# Designing an antibody Fv against the acyl carrier protein of Saccharopolyspora erythraea

Target: MDRKEIFERIEQVLAEQLGIPAEQITEEADLREDLGMDSLDLVELVSALEDEVGMRVEQSQLEGIETVGHVMELTLDLVARLATASAADKPEAAS

Starting Fv, numbered sequentially along each chain: VH: QVQLVQSGSELKKPGASVKVSCKASGYTFTDYFLNWVRQAPGQGLEWMGWIFPRLGVTTYAQGFTGRFVFSLDTSVSTAYLQISSLKAEDTAVYYCARDMEGVKSDEDEEDDRNVWGQGTTVTVSS VL: DIQMTQSPSTLSASVGDRVTITCRASQSIDDKLAWYQQKPGKAPKLLIYKASSLESGVPSRFSGSGSGTEFTLTISSLQPDDFATYYCQQAYTALFTFGQGTKLEIK

Predicted starting complex, target first:
Amino acid sequence: MDRKEIFERIEQVLAEQLGIPAEQITEEADLREDLGMDSLDLVELVSALEDEVGMRVEQSQLEGIETVGHVMELTLDLVARLATASAADKPEAAS
Amino acid sequence: QVQLVQSGSELKKPGASVKVSCKASGYTFTDYFLNWVRQAPGQGLEWMGWIFPRLGVTTYAQGFTGRFVFSLDTSVSTAYLQISSLKAEDTAVYYCARDMEGVKSDEDEEDDRNVWGQGTTVTVSS
Amino acid sequence: DIQMTQSPSTLSASVGDRVTITCRASQSIDDKLAWYQQKPGKAPKLLIYKASSLESGVPSRFSGSGSGTEFTLTISSLQPDDFATYYCQQAYTALFTFGQGTKLEIK
């Protein structure tokens, strides 16, 4: 369920915001070679995912991002980090 | 009034399925992680996993990656735990619990409390 | 895959005693530890988050300390209402884990 829903969200961003035909979008698709994306397109995709999750991607995490599958893994990592912050890591305020 | 209300107790036979509901109220359902926790009779708490309602992303603890499925109906702010092929060792109280921090875009603080449902007893006997 | 080990498993003490319960993590979890109280037939209740931060409405006789791999929950003067089982939980990784619990019995 989780990978499929993330894939559908990435597909939606790629098709609607970047104009990439849905037929070309698979987990294995190379963002540059198969989908024709440039650096600005990647920033837009990542920014859209940051907005959905509510957490920012570190610049170093973008290194080695080549495929749709890598973007899916990045999104899962962001959600996992958010889960730990949500569970037991309040800002210093309350006590 | 952040509240999680779970469905009632279930008595099942081995091999059956059960679906426990957890209805949320008093907060924005899609802003908070929801956990499932199991407690067998006389035993400690076992974390089963979480679901993030905004994206439907789930994580399951080791040992819960097979017969246990988390799902949602965001239109009624309800989370579900489905257990298939029930075994006697699935007899337990099952809790849903909301994390204390929400995912907030503008940093307004809602009620920042860890909140638990009342628990649902599932009994599996032959 | 972080194991949380509590000690003791059962503790008997008298009203007014100072009580300490320990929780050890199998690897460093920084300060990402919570303590829960559970009374028979009830859902758990969060007491301490971030190793040492007291949740709203929790009596000040409860305190938490530690970081890394060793953590303690202290009740400075035990009250009759403190009869319960106590659990630690790590949230350092997205695969949370509870300790096995410490049952506190009041003599």

Every structure and binding outcome here is predicted by computation, and none is measured.

## Trial 1

In CDR-H3, VH Asp99 rests against the target's Ser86 and Ala87, and VH Met100 against its Lys90. Does VH D99N/M100R sacrifice predicted binding strength?

No, predicted strength improves, and this design becomes the current lead. Asn99 adds hydrogen bonds to the target's Ser86 and Ala83 backbone, while Arg100 bonds backbone to backbone with Ser86. Unlike aspartate, asparagine can donate a hydrogen bond to a carbonyl, which may help, though neither swap is tested alone.

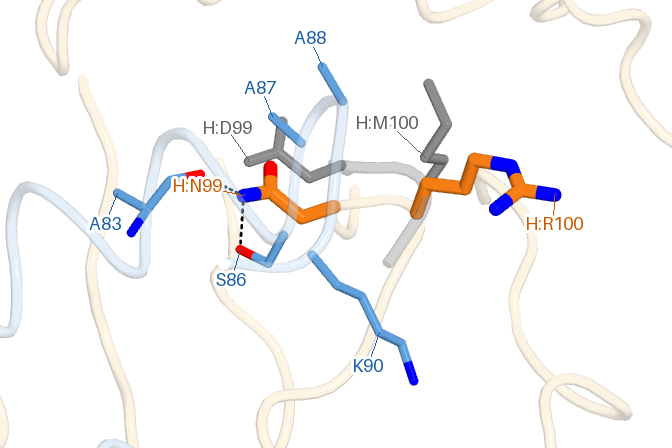
VH D99N/M100R near target Ala83, Ser86, Ala87 and Lys90, with old side chains gray, new ones orange and target residues blue. Dashes in these pictures mark polar contacts in a single prediction; the text counts only contacts that most of the models share.

## Trial 2

VH Phe52 in CDR-H2 touches the target's Val79 and Leu82. VH Glu101 contacts and hydrogen-bonds to its Ser86 and Lys90. Does VH F52L/E101V make the modelled association less stable?

No, predicted stability is about the same, and the current lead stands. Leu52 makes no lasting contact, while Val101 keeps the backbone bond to target Ser86 and lies against Asp89 and Lys90. That bond needs no particular side chain, which may explain the tolerance.

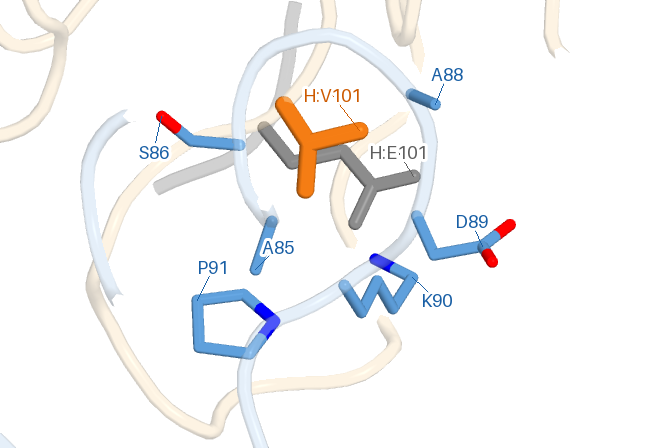
VH E101V near target Ser86, Asp89 and Lys90.

## Trial 3

VH Arg54 hydrogen-bonds to the backbone of the target's Glu52, and VL Lys50 in CDR-L2 forms a salt bridge with its Asp89. If we make VH R54H/VL K50D, do we lose predicted affinity?

No, predicted affinity is kept, and the current lead stays. His54 hydrogen-bonds to target Arg9 and Glu52, whereas Asp50 puts a negative charge beside target Asp89. The new bonds may offset that repulsion, or the salt bridge may matter little.

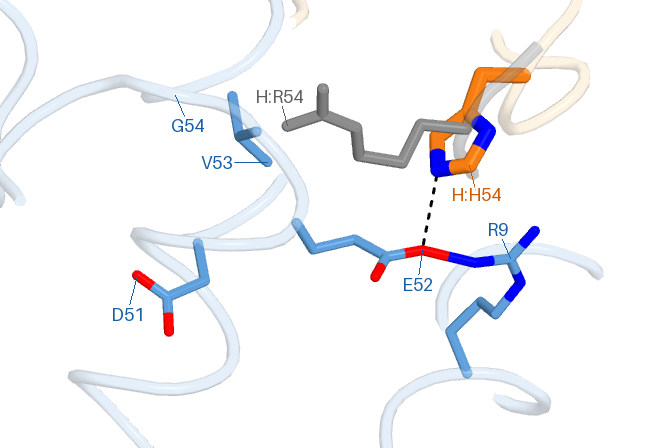
VH R54H near target Arg9 and Glu52.

## Trial 4

VH Asp112 has no consistent target contact, and the framework residue VL Tyr49 only grazes the target's Ala88. So if I introduce VH D112N/VL Y49K, does predicted binding go down?

No, it holds steady in the model, and neither swap is kept. Asn112 remains unengaged and Lys49 merely brushes target Asp89. Both positions seem too peripheral here for the added positive charge to help.

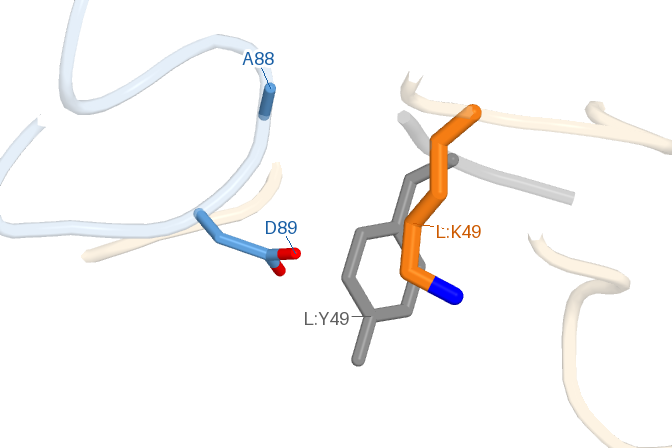
VL Y49K near target Ala88 and Asp89.

## Trial 5

VH Trp50 in CDR-H2 covers the target's Met1, Val79 and Ala83, while VH Arg54 reaches its Glu52. Does VH W50L/R54G sacrifice predicted strength?

Yes, predicted strength falls sharply, and the pair is discarded. The complex cannot be modelled with confidence, so the new contacts are unknown. Leucine offers less nonpolar surface than tryptophan, and glycine removes a side chain while loosening the loop. Either could be responsible.

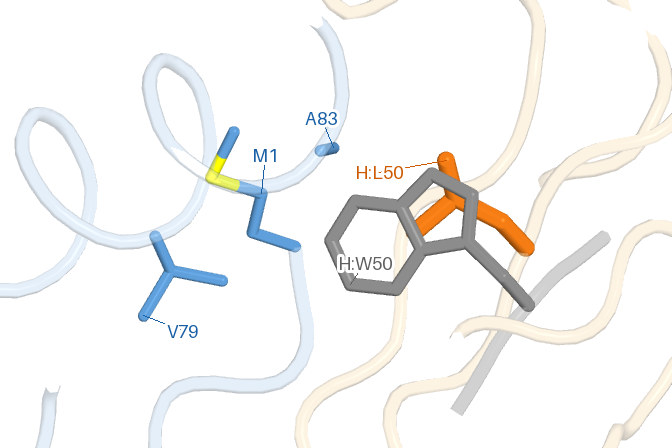
VH W50L near target Met1, Val79 and Ala83.

## Trial 6

VH Val57 nestles against the target's Met1, Ile6 and Val79, and VL Phe96 in CDR-L3 lies on its Ala83, Thr84 and Ala87. Does VH V57F/VL F96E destabilize the predicted association?

Yes, it is predicted to be far less stable, and the current lead stands. No reliable arrangement emerges. Phenylalanine may crowd a site that fits valine, and glutamate would place a charge against a largely nonpolar helix face.

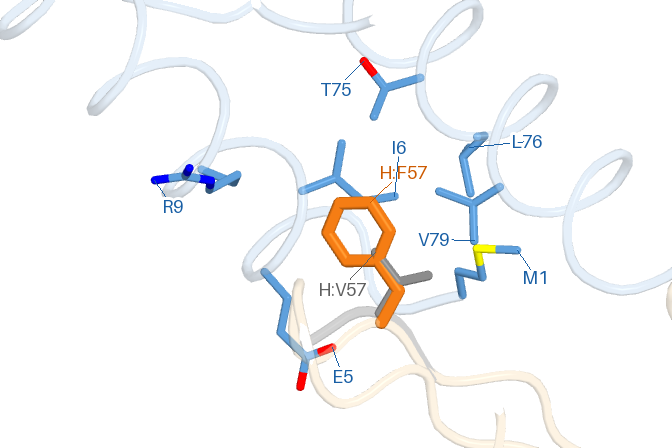
VH V57F near target Met1, Ile6 and Val79.

## Trial 7

VH Phe33 in CDR-H1 contacts the target's Val79, Leu82 and Ala83, and VH Arg54 meets its Glu52. If we make VH F33V/R54Y, do we lose modelled affinity?

Yes, modelled affinity falls steeply, so both swaps are dropped. The binder's placement becomes uncertain. Valine probably cannot span the patch that the phenyl ring covers, although Tyr54 may share the blame.

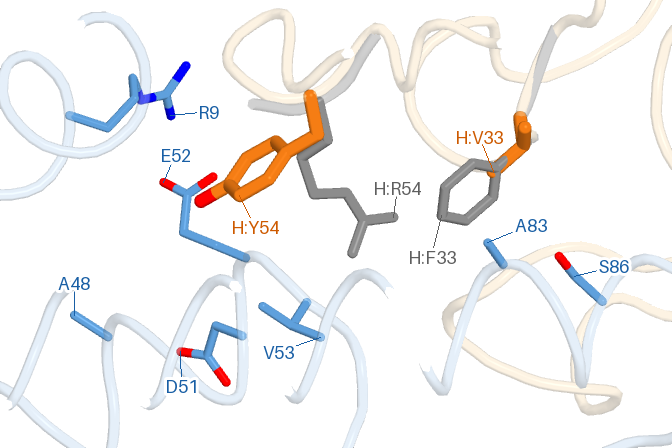
VH F33V/R54Y laid onto the earlier design's pose, near target Arg9, Glu52, Ala83 and Ser86.

## Trial 8

VH Thr58 skims the target's Met1, Asp2 and Glu5, while VH Asn99 hydrogen-bonds to its Ala83 and Ser86. So if I introduce VH T58S/N99I, does computed binding go down?

Yes, computed binding drops a long way, and the current lead stays. There is no trustworthy structure to inspect. Isoleucine is the likelier cause, since its side chain cannot hydrogen-bond, whereas serine is a mild change at a marginal contact.

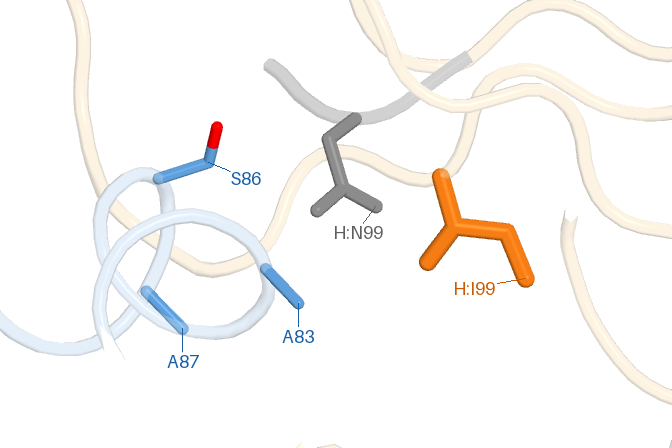
VH N99I near target Ala83, Ser86 and Ala87.

## Trial 9

VH Phe33 and VL Phe96 meet the same target helix, the first at Val79, Leu82 and Ala83, the second at Ala83, Thr84 and Ala87. Does VH F33W/VL F96L sacrifice predicted strength?

Yes, much of the predicted strength is lost, and the pair is set aside. The model settles on no dependable pose. Both new residues are hydrophobic, so size and shape probably matter at one or both sites.

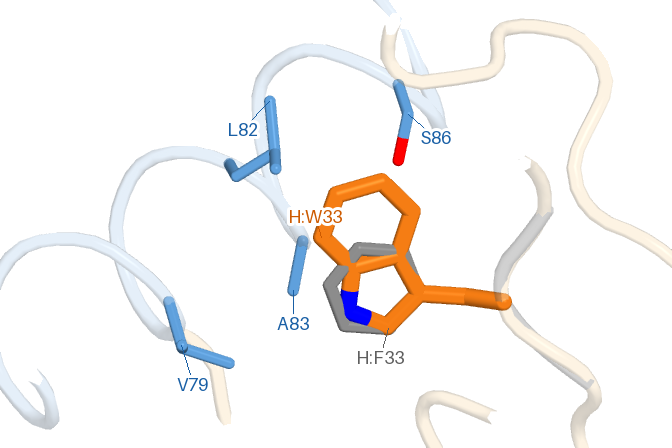
VH F33W laid onto the earlier design's pose, near target Val79, Leu82, Ala83 and Ser86.

## Trial 10

VH Glu101 engages the target's Ser86 and Lys90, and VL Thr93 lightly touches its Thr84. Does VH E101I/VL T93L make the modelled association less stable?

No, predicted stability is about the same, leaving the current lead in place. Ile101 loses target Lys90 but keeps the backbone bond to Ser86, and Leu93 remains marginal. As with valine, the glutamate side chain appears dispensable in this pose.

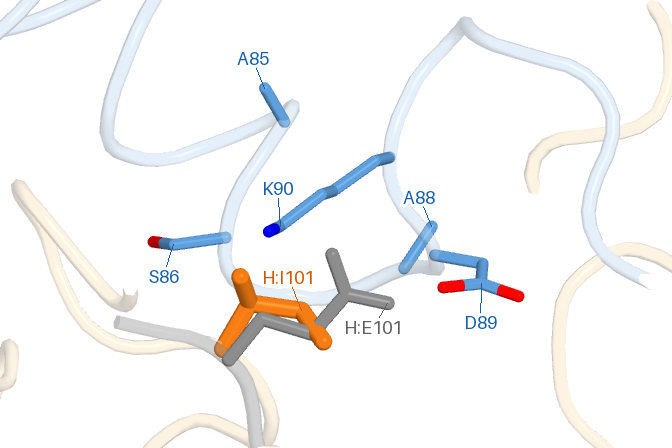
VH E101I near target Ser86 and Lys90.

## Trial 11

VH Gly102 in CDR-H3 has no persistent target contact, and VL Lys50 pairs with the target's Asp89. If we make VH G102P/VL K50H, do we lose predicted affinity?

No, we gain predicted affinity, and this becomes the current lead, retaining VH D99N/M100R. Pro102 touches target Leu82 and Ser86 and forms a backbone bond with Glu92. His50 hydrogen-bonds to target Asp89 and the Ala88 backbone, and touches Lys90.

VH Glu101 and Lys104 now reach target Pro91, and VH Val103 reaches Ala94, although the Asn99 bond to target Ala83 and the Glu101 bond to Ser86 disappear. Proline may stiffen the loop into a shape that holds the target's C-terminal tail, but the credit belongs to the pair.

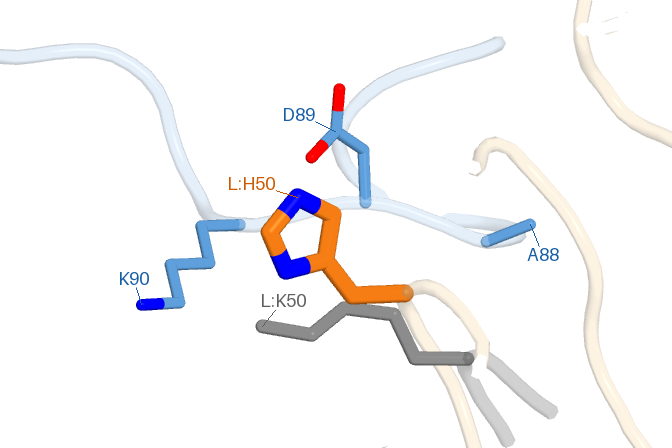
VL K50H near target Ala88, Asp89 and Lys90.

## Trial 12

VL Ser53 just reaches the target's Lys90, and VL Ala94 in CDR-L3 sits against its Ala80. So if I introduce VL S53T/A94W, does predicted binding go down?

Yes, it drops heavily in the model, and the current lead stands. Thr53 has no stable contact. Trp94 keeps target Ala80 and adds Met1, but VH Pro102 loses Leu82, Ser86 and Glu92 on the target. The bulky ring may shift the target enough to disturb the CDR-H3 contacts.

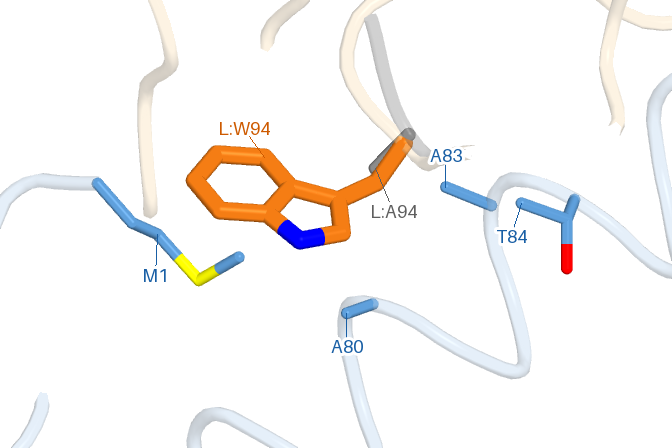
VL A94W near target Met1 and Ala80.

## Trial 13

VH Leu55 leans on the target's Arg9, and VH Arg100 bonds through its backbone to the target's Ser86. Does VH L55M/R100Y sacrifice predicted strength?

Yes, the predicted loss is large, and neither swap is kept. Met55 moves to target Glu52 and Val53, while Tyr100 keeps the backbone bond and adds Ala88 and Asp89. However, VH Arg54 loses its bond to target Arg9, and VH Pro102 loses Ser86 and Glu92. The new packing seems to come at the expense of more useful contacts.

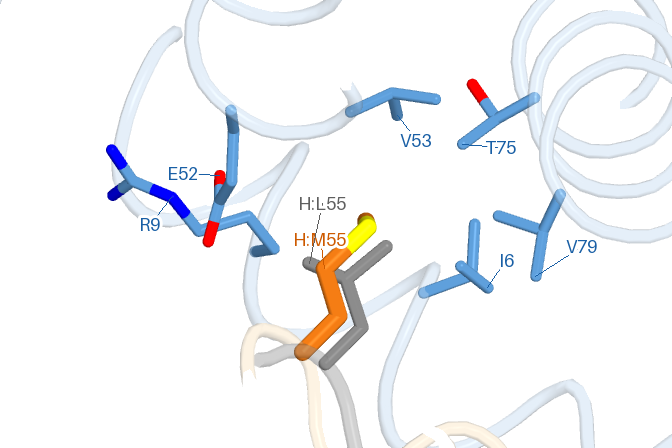
VH L55M near target Arg9, Glu52 and Val53.

## Trial 14

VH Arg54 hydrogen-bonds to the target's Arg9 and Glu52, and VH Val103 touches its Gly54, Glu92 and Ala94. Does VH R54K/V103L destabilize the predicted association?

No, predicted stability is about the same, and the current lead stays. Lys54 makes only glancing contacts, while Leu103 keeps valine's partners and adds target Leu82. The extra packing may compensate, or the arginine's bonds may contribute little.

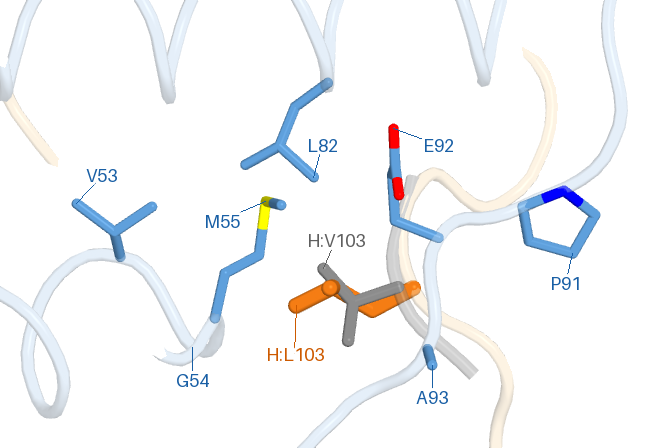
VH V103L near target Gly54, Leu82 and Glu92.

## Trial 15

VH Val103 lies against the target's Gly54, Glu92 and Ala94, and VL Phe96 against its Ala83, Thr84 and Ala87. If we make VH V103S/VL F96L, do we lose modelled affinity?

Yes, modelled affinity falls greatly, and the pair is discarded. Ser103 only brushes target Pro91 and Ala93, and Leu96 scarcely reaches Ala87. Neighbouring CDR-H3 residues also release target Pro91 and Glu92. Both swaps remove nonpolar surface, which probably loosens the hold on helix and tail.

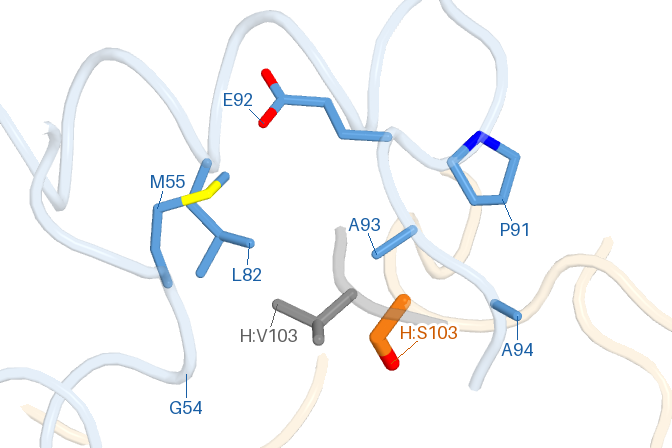
VH V103S near target Gly54, Pro91, Glu92, Ala93 and Ala94.

## Trial 16

VH Arg100 has a backbone bond to the target's Ser86, and VL His50 engages its Ala88, Asp89 and Lys90. So if I introduce VH R100S/VL H50K, does computed binding go down?

Yes, computed binding drops sharply, and the current lead stands. Ser100 loses the backbone bond, and Lys50 touches only target Asp89. CDR-H3 gives up contacts with target Pro91, Glu92 and Ala94 even though VH Pro102 remains. Proline apparently needs support from Arg100, His50 or both.

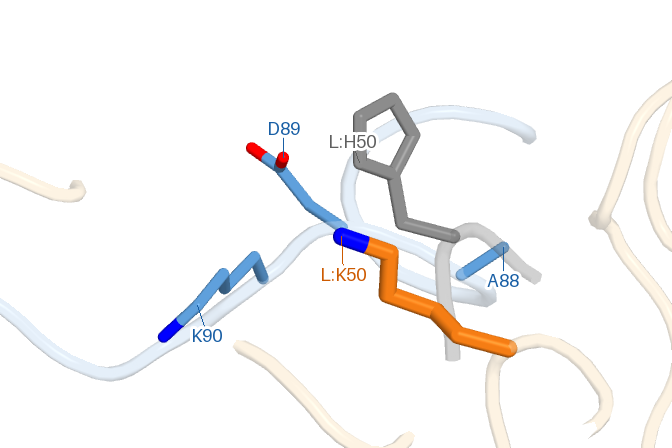
VL H50K near target Ala88, Asp89 and Lys90.

## Trial 17

VH Phe33 covers the target's Val79, Leu82 and Ala83, and VL Phe96 its Ala83, Thr84 and Ala87. Does VH F33Y/VL F96W sacrifice predicted strength?

Yes, predicted strength is far lower, and both swaps are dropped. No convincing complex is modelled. Both residues stay aromatic, but a close fit against the helix may leave no room for a hydroxyl or a larger ring.

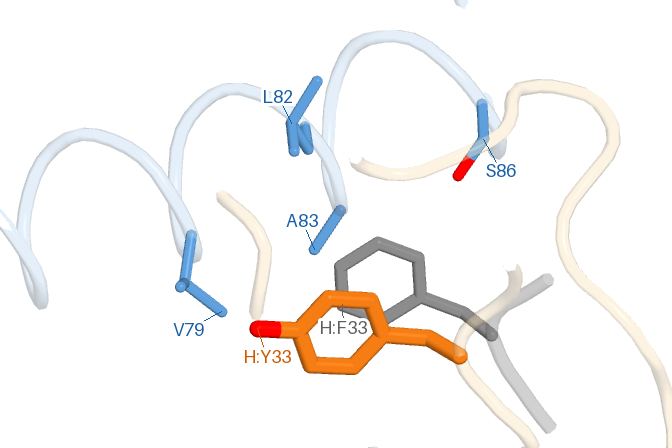
VH F33Y laid onto the earlier design's pose, near target Val79, Leu82, Ala83 and Ser86.

## What the predictions favor

The best design comes from trial 11 and carries VH D99N/M100R/G102P and VL K50H. It is predicted to bind far better than the starting Fv, with moderate confidence in the modelled interface.

Final Fv: VH: QVQLVQSGSELKKPGASVKVSCKASGYTFTDYFLNWVRQAPGQGLEWMGWIFPRLGVTTYAQGFTGRFVFSLDTSVSTAYLQISSLKAEDTAVYYCARNREPVKSDEDEEDDRNVWGQGTTVTVSS VL: DIQMTQSPSTLSASVGDRVTITCRASQSIDDKLAWYQQKPGKAPKLLIYHASSLESGVPSRFSGSGSGTEFTLTISSLQPDDFATYYCQQAYTALFTFGQGTKLEIK

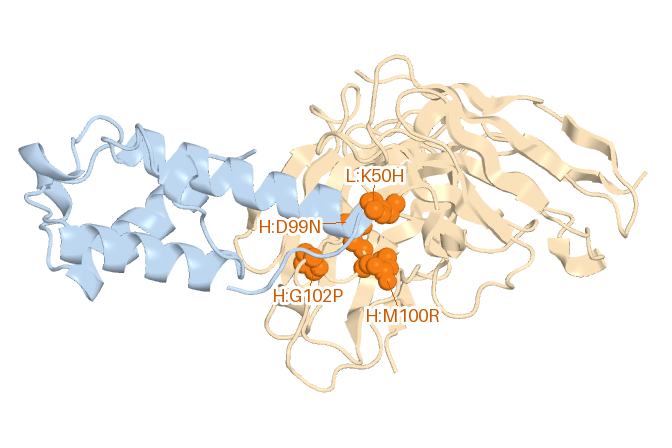
The whole final complex, with the target pale blue, the binder pale orange and side chains that differ from the start as orange spheres.

The predictions favor closely fitted nonpolar side chains against the target's helix from Val79 to Ala87: VH Phe33 and Trp50, VL Phe96 and a small VL Ala94, with VH Val57 reaching Met1, Ile6 and Val79. Every trial that changes one of these fares much worse, although each also contains a second swap.

Near target Ser86, they favor a hydrogen-bonding VH Asn99 beside Arg100. Along the tail from Ala88 to Ala94, they favor VH Pro102 together with VL His50, and an aliphatic valine or leucine at VH 103. VH 52, 54, 101 and 112 and VL 49 and 93 each tolerate some change in the designs where they are tested, without a predicted gain.

The swaps to avoid are those that resize or add charge to the residues covering the helix, remove the polar side chain at VH 99, or win local contacts while pulling CDR-H3 away from the target's tail.